Q: The target is a DUF2007 domain-containing protein from an unclassified Thermotoga, with the sequence MGWKVLIETDKVKAAFIESMLRNEGIPFVEKSTNMTPVIFGSGGSVKILVPEDKLEEAKKILEEGIKDD

The starting nanobody, numbered sequentially along its chain, is QVQLQESGGGTVQPGGSLKLSCSAAPERSEYAYYMGWFRQAPGQEREFVAGINLFTGTTYYADSVKGRFTISRDNAMNAVYLQMNSVKAEDTAVYYCAALRLRTRDNEIFGASYWGQGTQVTVSS

Computed backbone of the complex, before any changes:
């Protein structure tokens, strides 16, 4: 099974996005992408990966209900 | 820039209830599509608690609060609430309101995230 990057973001936004994927039953994995910043324990950015056959569905979930003003 | 103000924090006994509020100053072209609550206890990283899609009303919860906390919104007040019921000692933390505008394009997020200053919730006997 191939895994594709859905999005690269900070850990805080990633947690919200992962909750959205979990709500829709889409499997995901999170991978760290950078060395941890040296200042005061801040986390770096992460990638959220989903199965290749779920990539388009996952993208639609992130855009669900979003409209440009 | 979105301005967020949290209120409602305080001390509560285990098993008790508390309601947190977050108001946002609206900006025409930068309304957040998602709002949520995060918390940080001493020595811990900030963790997701609850979120809501402001267009659809769909709600999201961390497993640790599911069934005990309820996130809601007030269309007229441009506000988001976190009703905390059956609180436990492990709920003690600074609670932060967040507003996010998420878009995906070429595997990157566009938009901004905004944070309040935080409100302390202390669960003690």
């Amino acid at each position: 099974m191939g895994w594709k990057v859905l999005i690269e973001t900070d850990k805080v936004k990633a947690a919200f996005i992962e909750s959205m994927l979990r709500n829709e039953g889409i499997p995901f994995v999170e991978k760290s992408t950078n060395m941890t910043p040296v200042i005061f324990g801040s986390g770096g950015s992460v990638k959220i990966l989903v199965p290749e056959d779920k990539l388009e569905e996952a993208k639609k979930i992130l855009e669900e209900g979003i409209k440009d003003d | 820039q979105v301005q967020l103000q949290e209120s409602g924090g305080g001390t509560v006994q285990p098993g008790g209830s508390l309601k947190l509020s977050c108001s946002a100053a609206p900006e025409r072209s930068e309304y957040a599509y998602y709002m949520g609550w995060f918390r940080q206890a001493p020595g811990q990283e900030r963790e997701f608690v609850a979120g809501i899609n402001l267009f659809t009303g769909t709600t999201y919860y961390a497993d640790s609060v599911k069934g005990r906390f309820t996130i809601s919104r007030d269309n007229a007040m441009n506000a988001v609430y976190l009703q905390m019921n059956s609180v436990k000692a492990e709920d003690t933390a600074v609670y932060y309101c967040a507003a996010l505008r998420l878009r995906t394009r070429d595997n990157e997020i566009f938009g901004a995230s905004y944070w309040g200053q935080g409100t302390q919730v202390t669960v003690s006997s």

A: All structures and effects here are computed predictions, with no binding measurements behind them.

Q: What does Tyr33Asn/Asn53Arg do to the starting design, our first template?

A: Predicted binding is essentially unchanged. In CDR1, Tyr33 lies against target Lys67 and hydrogen-bonds to its backbone, whereas Asn33 rests on target Ile66. In CDR2, Asn53 bonds to the backbone of target Glu64; the longer arginine forms a salt bridge with that glutamate and reaches the backbone of target Ile61. Gains and losses may cancel, and the template stays.

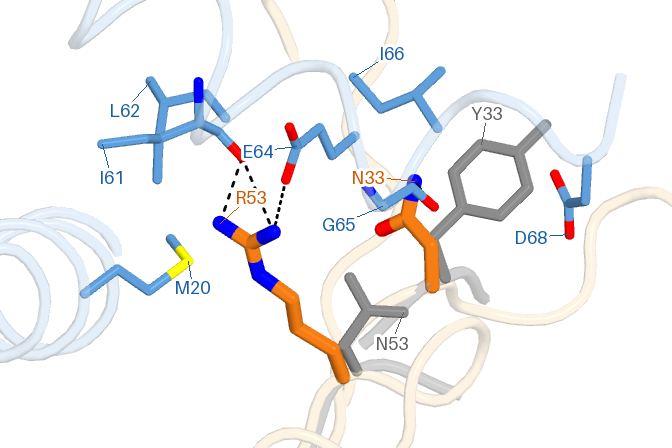
Tyr33Asn/Asn53Arg near target Ile61, Glu64 and Ile66, with old side chains in gray, new ones in orange and target residues in blue. Here and below, any dashes link polar atoms that lie close in one sampled model; the discussion ignores those that don't recur across predictions.

Q: What about Ser113Val, in CDR3?

A: The predicted effect is negative. Ser113 only grazes target Lys13, yet with valine the model cannot place the nanobody reliably. So faint a contact does not explain the loss.

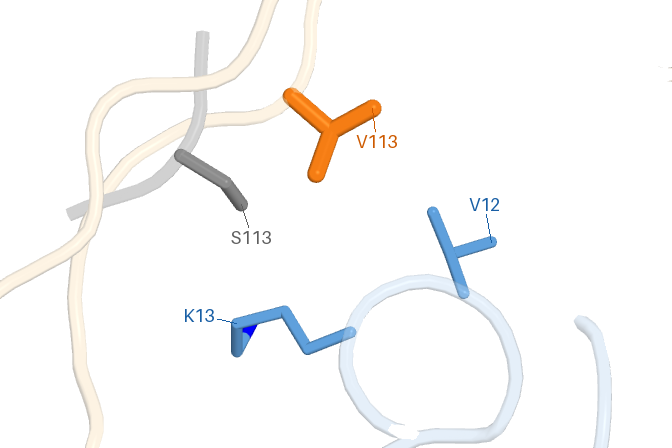
Ser113Val beside target Val12 and Lys13.

Q: How does Tyr34Trp fare in CDR1?

A: It leaves predicted binding about the same. Tyr34 sits against target Phe16, Met20 and Ile66 and hydrogen-bonds to the backbone at Leu62 and Glu64. Tryptophan meets target Val12, Ala15 and Phe16 instead, with the nanobody docked differently. The bigger ring seems to find an alternative fit with no advantage, so tyrosine stays.

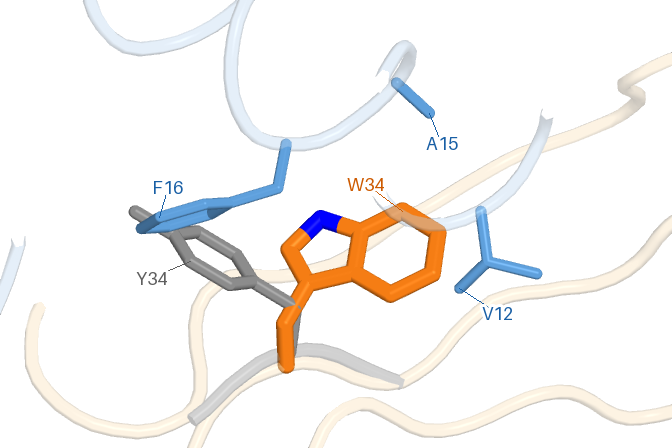
Tyr34Trp with target Val12, Ala15 and Phe16, the old binder superimposed on the new pose.

Q: And the pair Tyr60Thr/Arg103Asn?

A: Predicted binding is greatly reduced. Tyr60, in CDR2, covers a target helix at Phe16, Ser19, Met20 and Asn23, while Arg103, in CDR3, pairs with target Asp68. The variant has no dependable docking. It gives up both a broad ring and a positive charge, and either could be responsible.

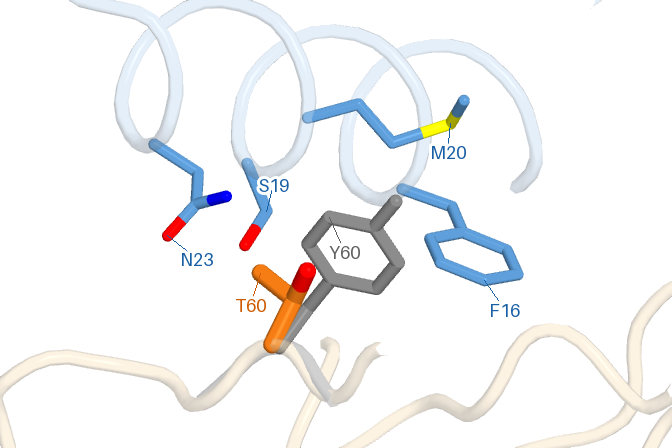
Tyr60Thr with target Phe16, Ser19, Met20 and Asn23, the variant superimposed on the earlier design's pose.

Q: What happens with Asn53Asp?

A: It is computed to be strongly unfavorable, and the binding mode becomes uncertain. The amide of Asn53 can donate a hydrogen bond to the backbone of target Glu64. Aspartate has nearly the same shape but cannot donate, and it probably brings negative charge too near that glutamate.

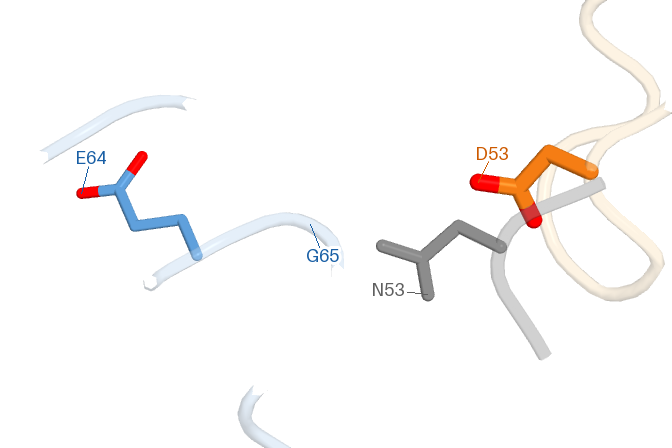
Asn53Asp next to target Glu64 and Gly65.

Q: What comes of Tyr60Ile/Leu100Phe?

A: Predicted binding is reduced. Isoleucine replaces the flat ring lying on the target helix, and phenylalanine adds bulk where Leu100, in CDR3, meets target Lys13 and Phe16. No clear pose emerges. Both remain hydrophobic, so shape may matter, but their effects cannot be separated.

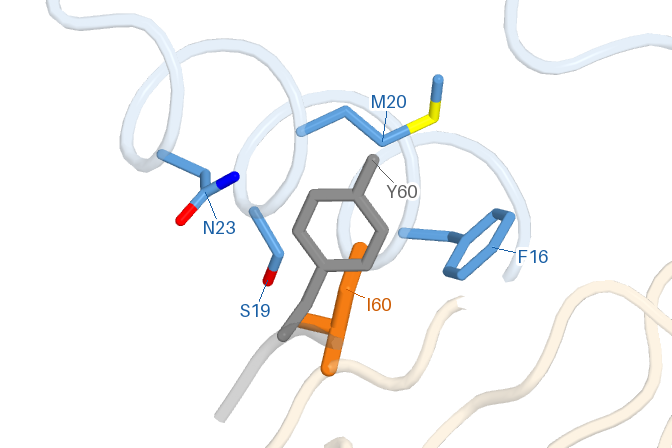
Tyr60Ile with target Phe16, Ser19, Met20 and Asn23.

Q: How about Asn107Leu, in CDR3?

A: This substitution has a negative predicted effect. Asn107 just brushes target Lys59, and the leucine variant fails to settle on the target. The loop may need a polar residue here, though that light contact offers little explanation.

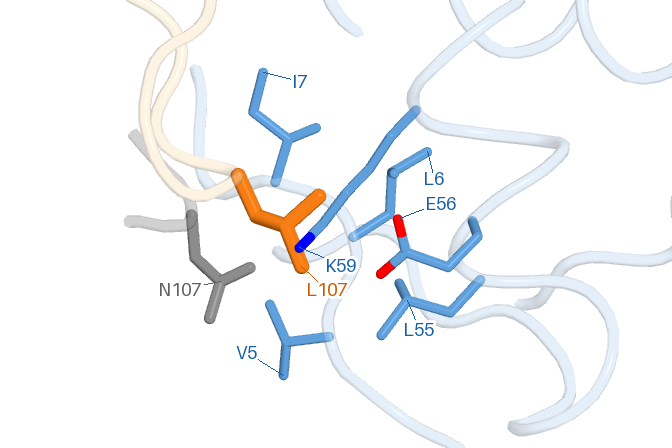
Asn107Leu near target Val5, Leu6, Ile7 and Lys59, the variant overlaid on the earlier design's pose.

Q: What does Tyr34Asp do?

A: It is computed to be unfavorable, leaving the complex poorly defined. Tyrosine covers target Phe16, Met20 and Ile66, and a short, charged aspartate is likely a poor partner for such greasy side chains. Tryptophan, which is tolerated, at least keeps a large ring.

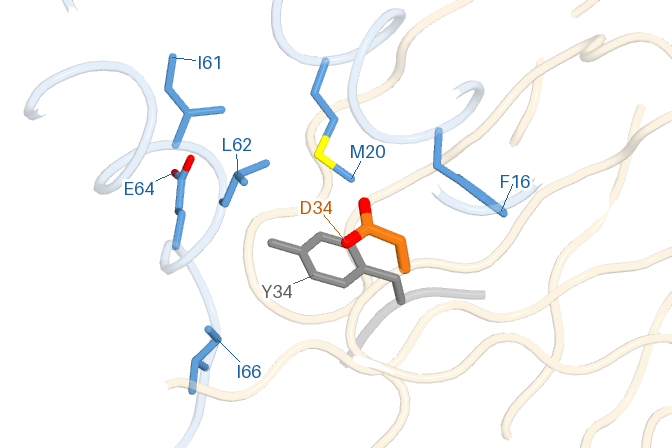
Tyr34Asp among target Phe16, Met20, Leu62, Glu64 and Ile66.

Q: And Tyr60Phe?

A: Predicted binding is reduced, and the docking is no longer trustworthy. Only the hydroxyl is removed, so the ring alone appears insufficient. Tyr60 shows no hydrogen bond to the target, but its polar tip may suit a surface that includes target Ser19 and Asn23.

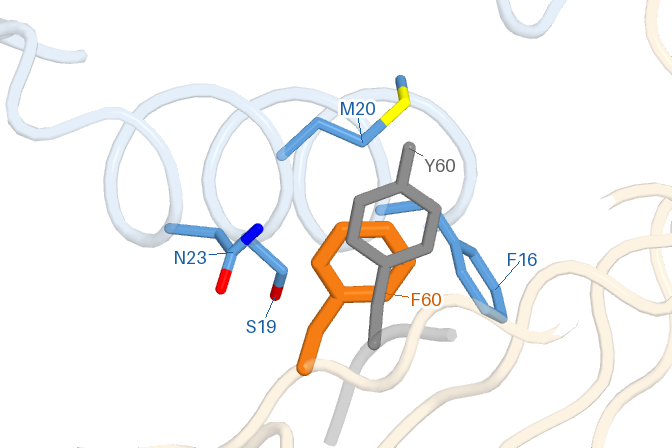
Tyr60Phe with target Phe16, Ser19, Met20 and Asn23.

Q: What is the result of Asn53Ser?

A: The predicted effect is negative, with no well-defined complex. Serine can donate a hydrogen bond, but it is shorter than asparagine and may not reach the backbone of target Glu64.

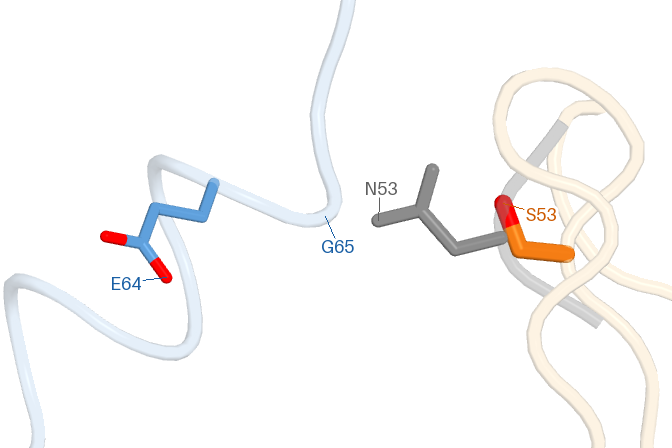
Asn53Ser next to target Glu64 and Gly65.

Q: How does Arg101Asn/Glu108Asp, both in CDR3, turn out?

A: The pair is computed to be unfavorable, and the nanobody's placement becomes doubtful. Arg101 forms a salt bridge with target Asp68, which neutral asparagine cannot do. Glu108 has no consistent contact with the target. The lost charge is a plausible cause, though shortening residue 108 could also disturb the loop.

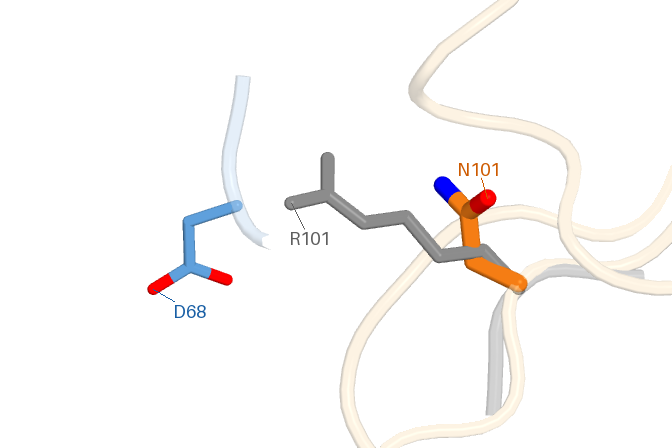
Arg101Asn near target Asp68, the variant overlaid on the earlier design's pose.

Q: What about Ser29Ile/Tyr60Leu?

A: Predicted binding is sharply reduced, and no reliable pose is found. Ser29, in CDR1, makes no lasting target contact, while leucine removes the ring and hydroxyl that Tyr60 lays on the target helix. Every replacement of Tyr60 so far accompanies a loss, which casts suspicion there without clearing Ile29.

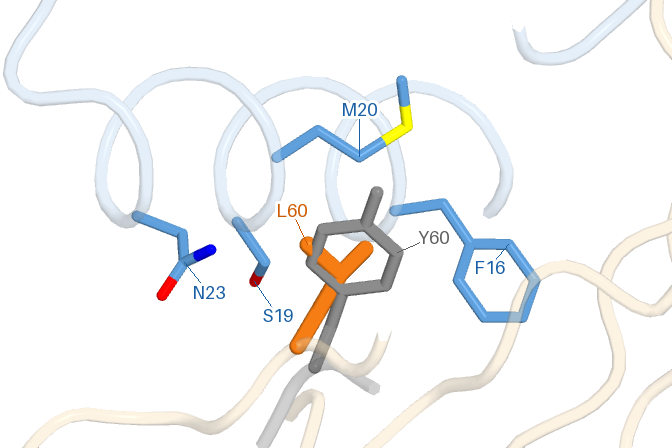
Tyr60Leu with target Phe16, Ser19, Met20 and Asn23.

Q: What happens with Tyr33Asn/Leu102Phe?

A: Predicted binding is greatly improved, and this becomes the template. In CDR3, Leu102 only skims target Lys13, Leu62 and Ile66, whereas Phe102 nestles against target Ile7, Ile17 and Leu62. Asn33 gives up tyrosine's hold on target Lys67, hydrogen-bonding to the backbone at Leu62 and Glu64 and resting on Ile66. The pose shifts, and binder Tyr34 leaves target Ile66, leans on Leu62 and bonds to the backbone of Ile61.

The ring plausibly fills a hydrophobic hollow while the small amide fits close to the target's main chain. Neither substitution appears alone, so the credit is shared.

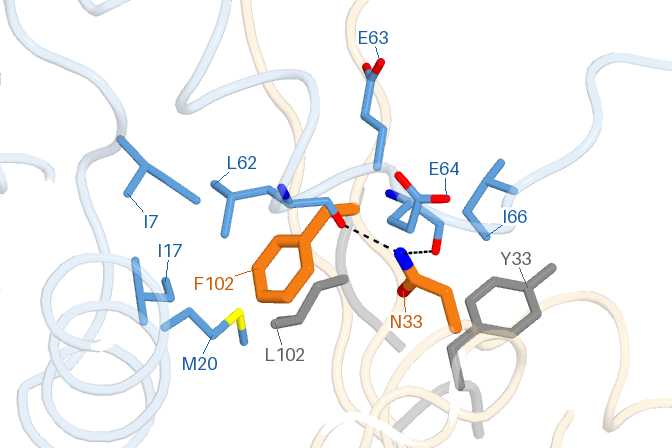
Tyr33Asn/Leu102Phe with target Ile7, Ile17, Leu62, Glu64 and Ile66.

Q: On this template, what does Asn53Arg do?

A: Its predicted effect is strongly negative. As in the first step, arginine trades asparagine's bond to the backbone of target Glu64 for a salt bridge with that residue and a bond to the backbone of Ile61. Binder Thr56 also loses touch with target Glu64. The long side chain may fit poorly in the shifted pose, since the same substitution is tolerated alongside Asn33 when residue 102 is leucine.

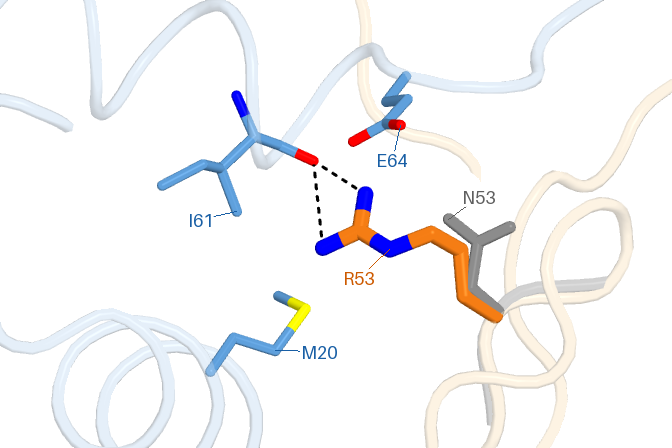
Asn53Arg with target Met20, Ile61 and Glu64.

Q: And Asn53Asp on this template?

A: Again it is computed to be strongly unfavorable, with no convincing docking. Asn53 still bonds to the backbone of target Glu64 here, so the same likely explanation applies: a donor is lost and a negative charge arrives beside an acidic residue.

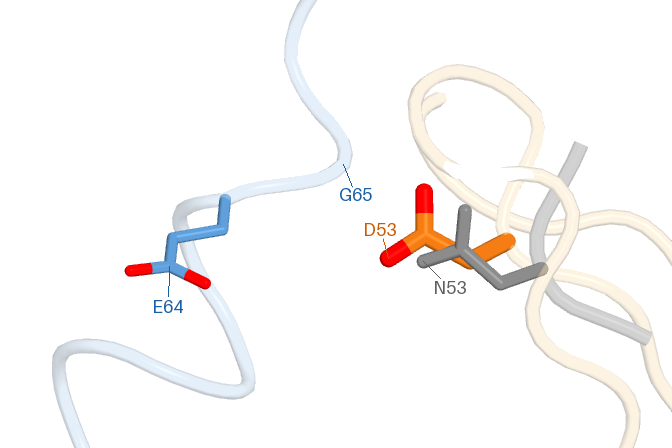
Asn53Asp beside target Glu64 and Gly65.

Q: How does Phe55Arg, in CDR2, fare?

A: Predicted binding is reduced. Both side chains lie against target Gly65, and binder Asn33 now touches it too. However, binder Asn53 loses its bond to target Glu64, and binder Ser113 and Trp115 come away from target Lys13 and Val12. A flat ring may seat better on glycine's exposed backbone than a flexible, charged chain does.

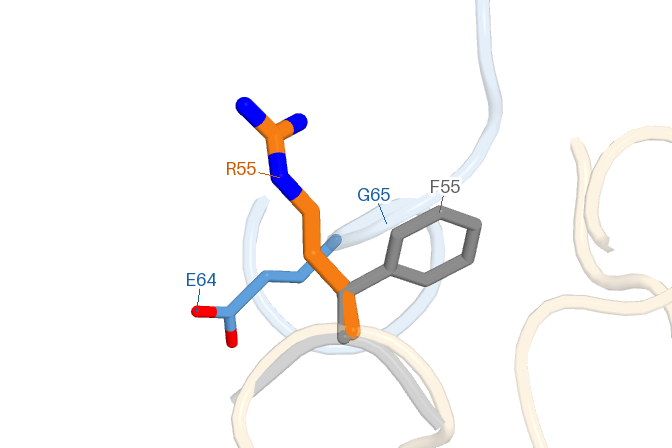
Phe55Arg near target Glu64 and Gly65.

Q: What about Thr104Ile, in CDR3?

A: The predicted effect is positive, and the variant becomes the template. Thr104 hydrogen-bonds to target Glu63 through both side chain and backbone. Isoleucine keeps the backbone bond and fits against target Ile7, Lys59, Leu62 and Glu63. Binder Phe102 moves off target Ile7 and gains Phe16 and Met20, while the backbone of binder Tyr61 bonds to target Ser19, though some contacts with target Val12 and Lys13 are lost. Burying more hydrophobic surface apparently outweighs the hydroxyl's bond.

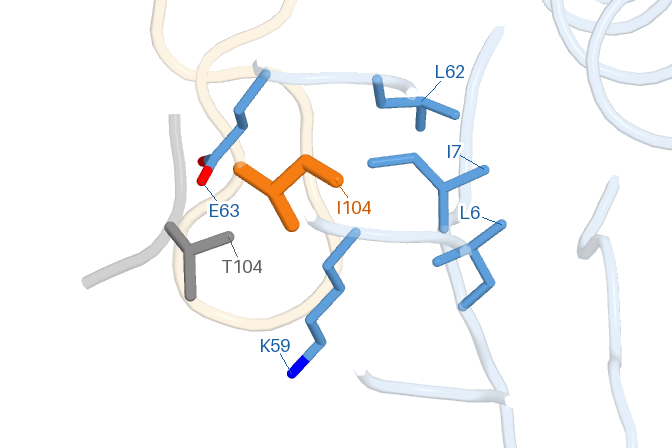
Thr104Ile with target Ile7, Lys59, Leu62 and Glu63.

Q: What does Tyr34Val do?

A: Predicted binding is greatly reduced. Valine still touches target Phe16 and Met20, but lacks tyrosine's contact with Leu62 and its bond to the backbone of Ile61. Binder Tyr60 and Phe102 also lose target Phe16, and a few new CDR3 contacts do not compensate. Together with the tryptophan and aspartate results, this suggests a need for a large aromatic side chain.

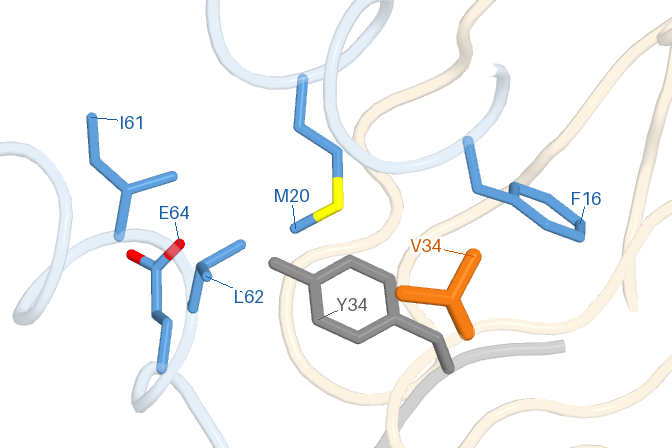
Tyr34Val among target Phe16, Met20, Ile61 and Leu62.

Q: Which design is best overall?

A: The one carrying Tyr33Asn/Leu102Phe/Thr104Ile, whose predicted binding is greatly improved over the start and whose interface is modelled with confidence. Its sequence is QVQLQESGGGTVQPGGSLKLSCSAAPERSEYANYMGWFRQAPGQEREFVAGINLFTGTTYYADSVKGRFTISRDNAMNAVYLQMNSVKAEDTAVYYCAALRFRIRDNEIFGASYWGQGTQVTVSS

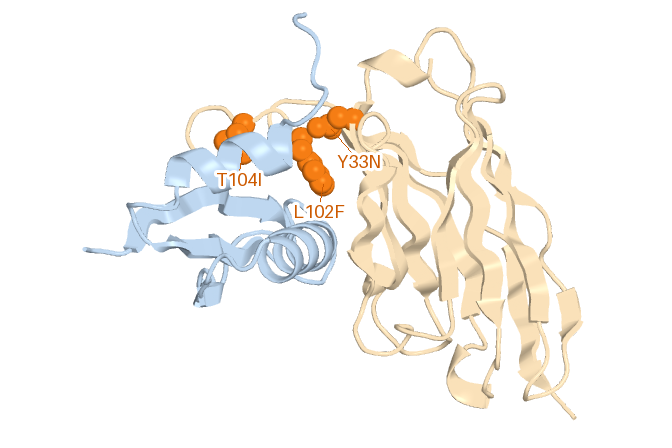
The whole final complex, with the target in pale blue, the binder in pale orange and the side chains that differ from the start as orange spheres.

Q: What does this target want from a binder?

A: The predictions favor hydrophobic cover for Phe16, Ile17 and Met20 on one target helix, Leu62 on another, and Ile7 on a strand. The binder supplies it with Tyr34, Tyr60, Phe102 and Ile104, backed by framework Phe38 and Phe48. Position 34 does best with a large aromatic, 60 with tyrosine specifically, and 104 with isoleucine over threonine. Phe102 is supported only in combination with Asn33.

Where the target's helix runs into its tail, the predictions favor small, neutral hydrogen-bond donors, Asn33 and Asn53, for the backbone around Leu62 and Glu64, with the ring of Phe55 over target Gly65. Binder Arg101 and Arg103 end up paired with target Asp69 and Glu63, although neither is tested alone.

They disfavor shrinking residue 34, replacing Tyr60, arginine at 55, and aspartate or serine at 53, as well as arginine there once Phe102 is present. They also disfavor Ser113Val and Asn107Leu, so a position with little target contact is not necessarily free to change.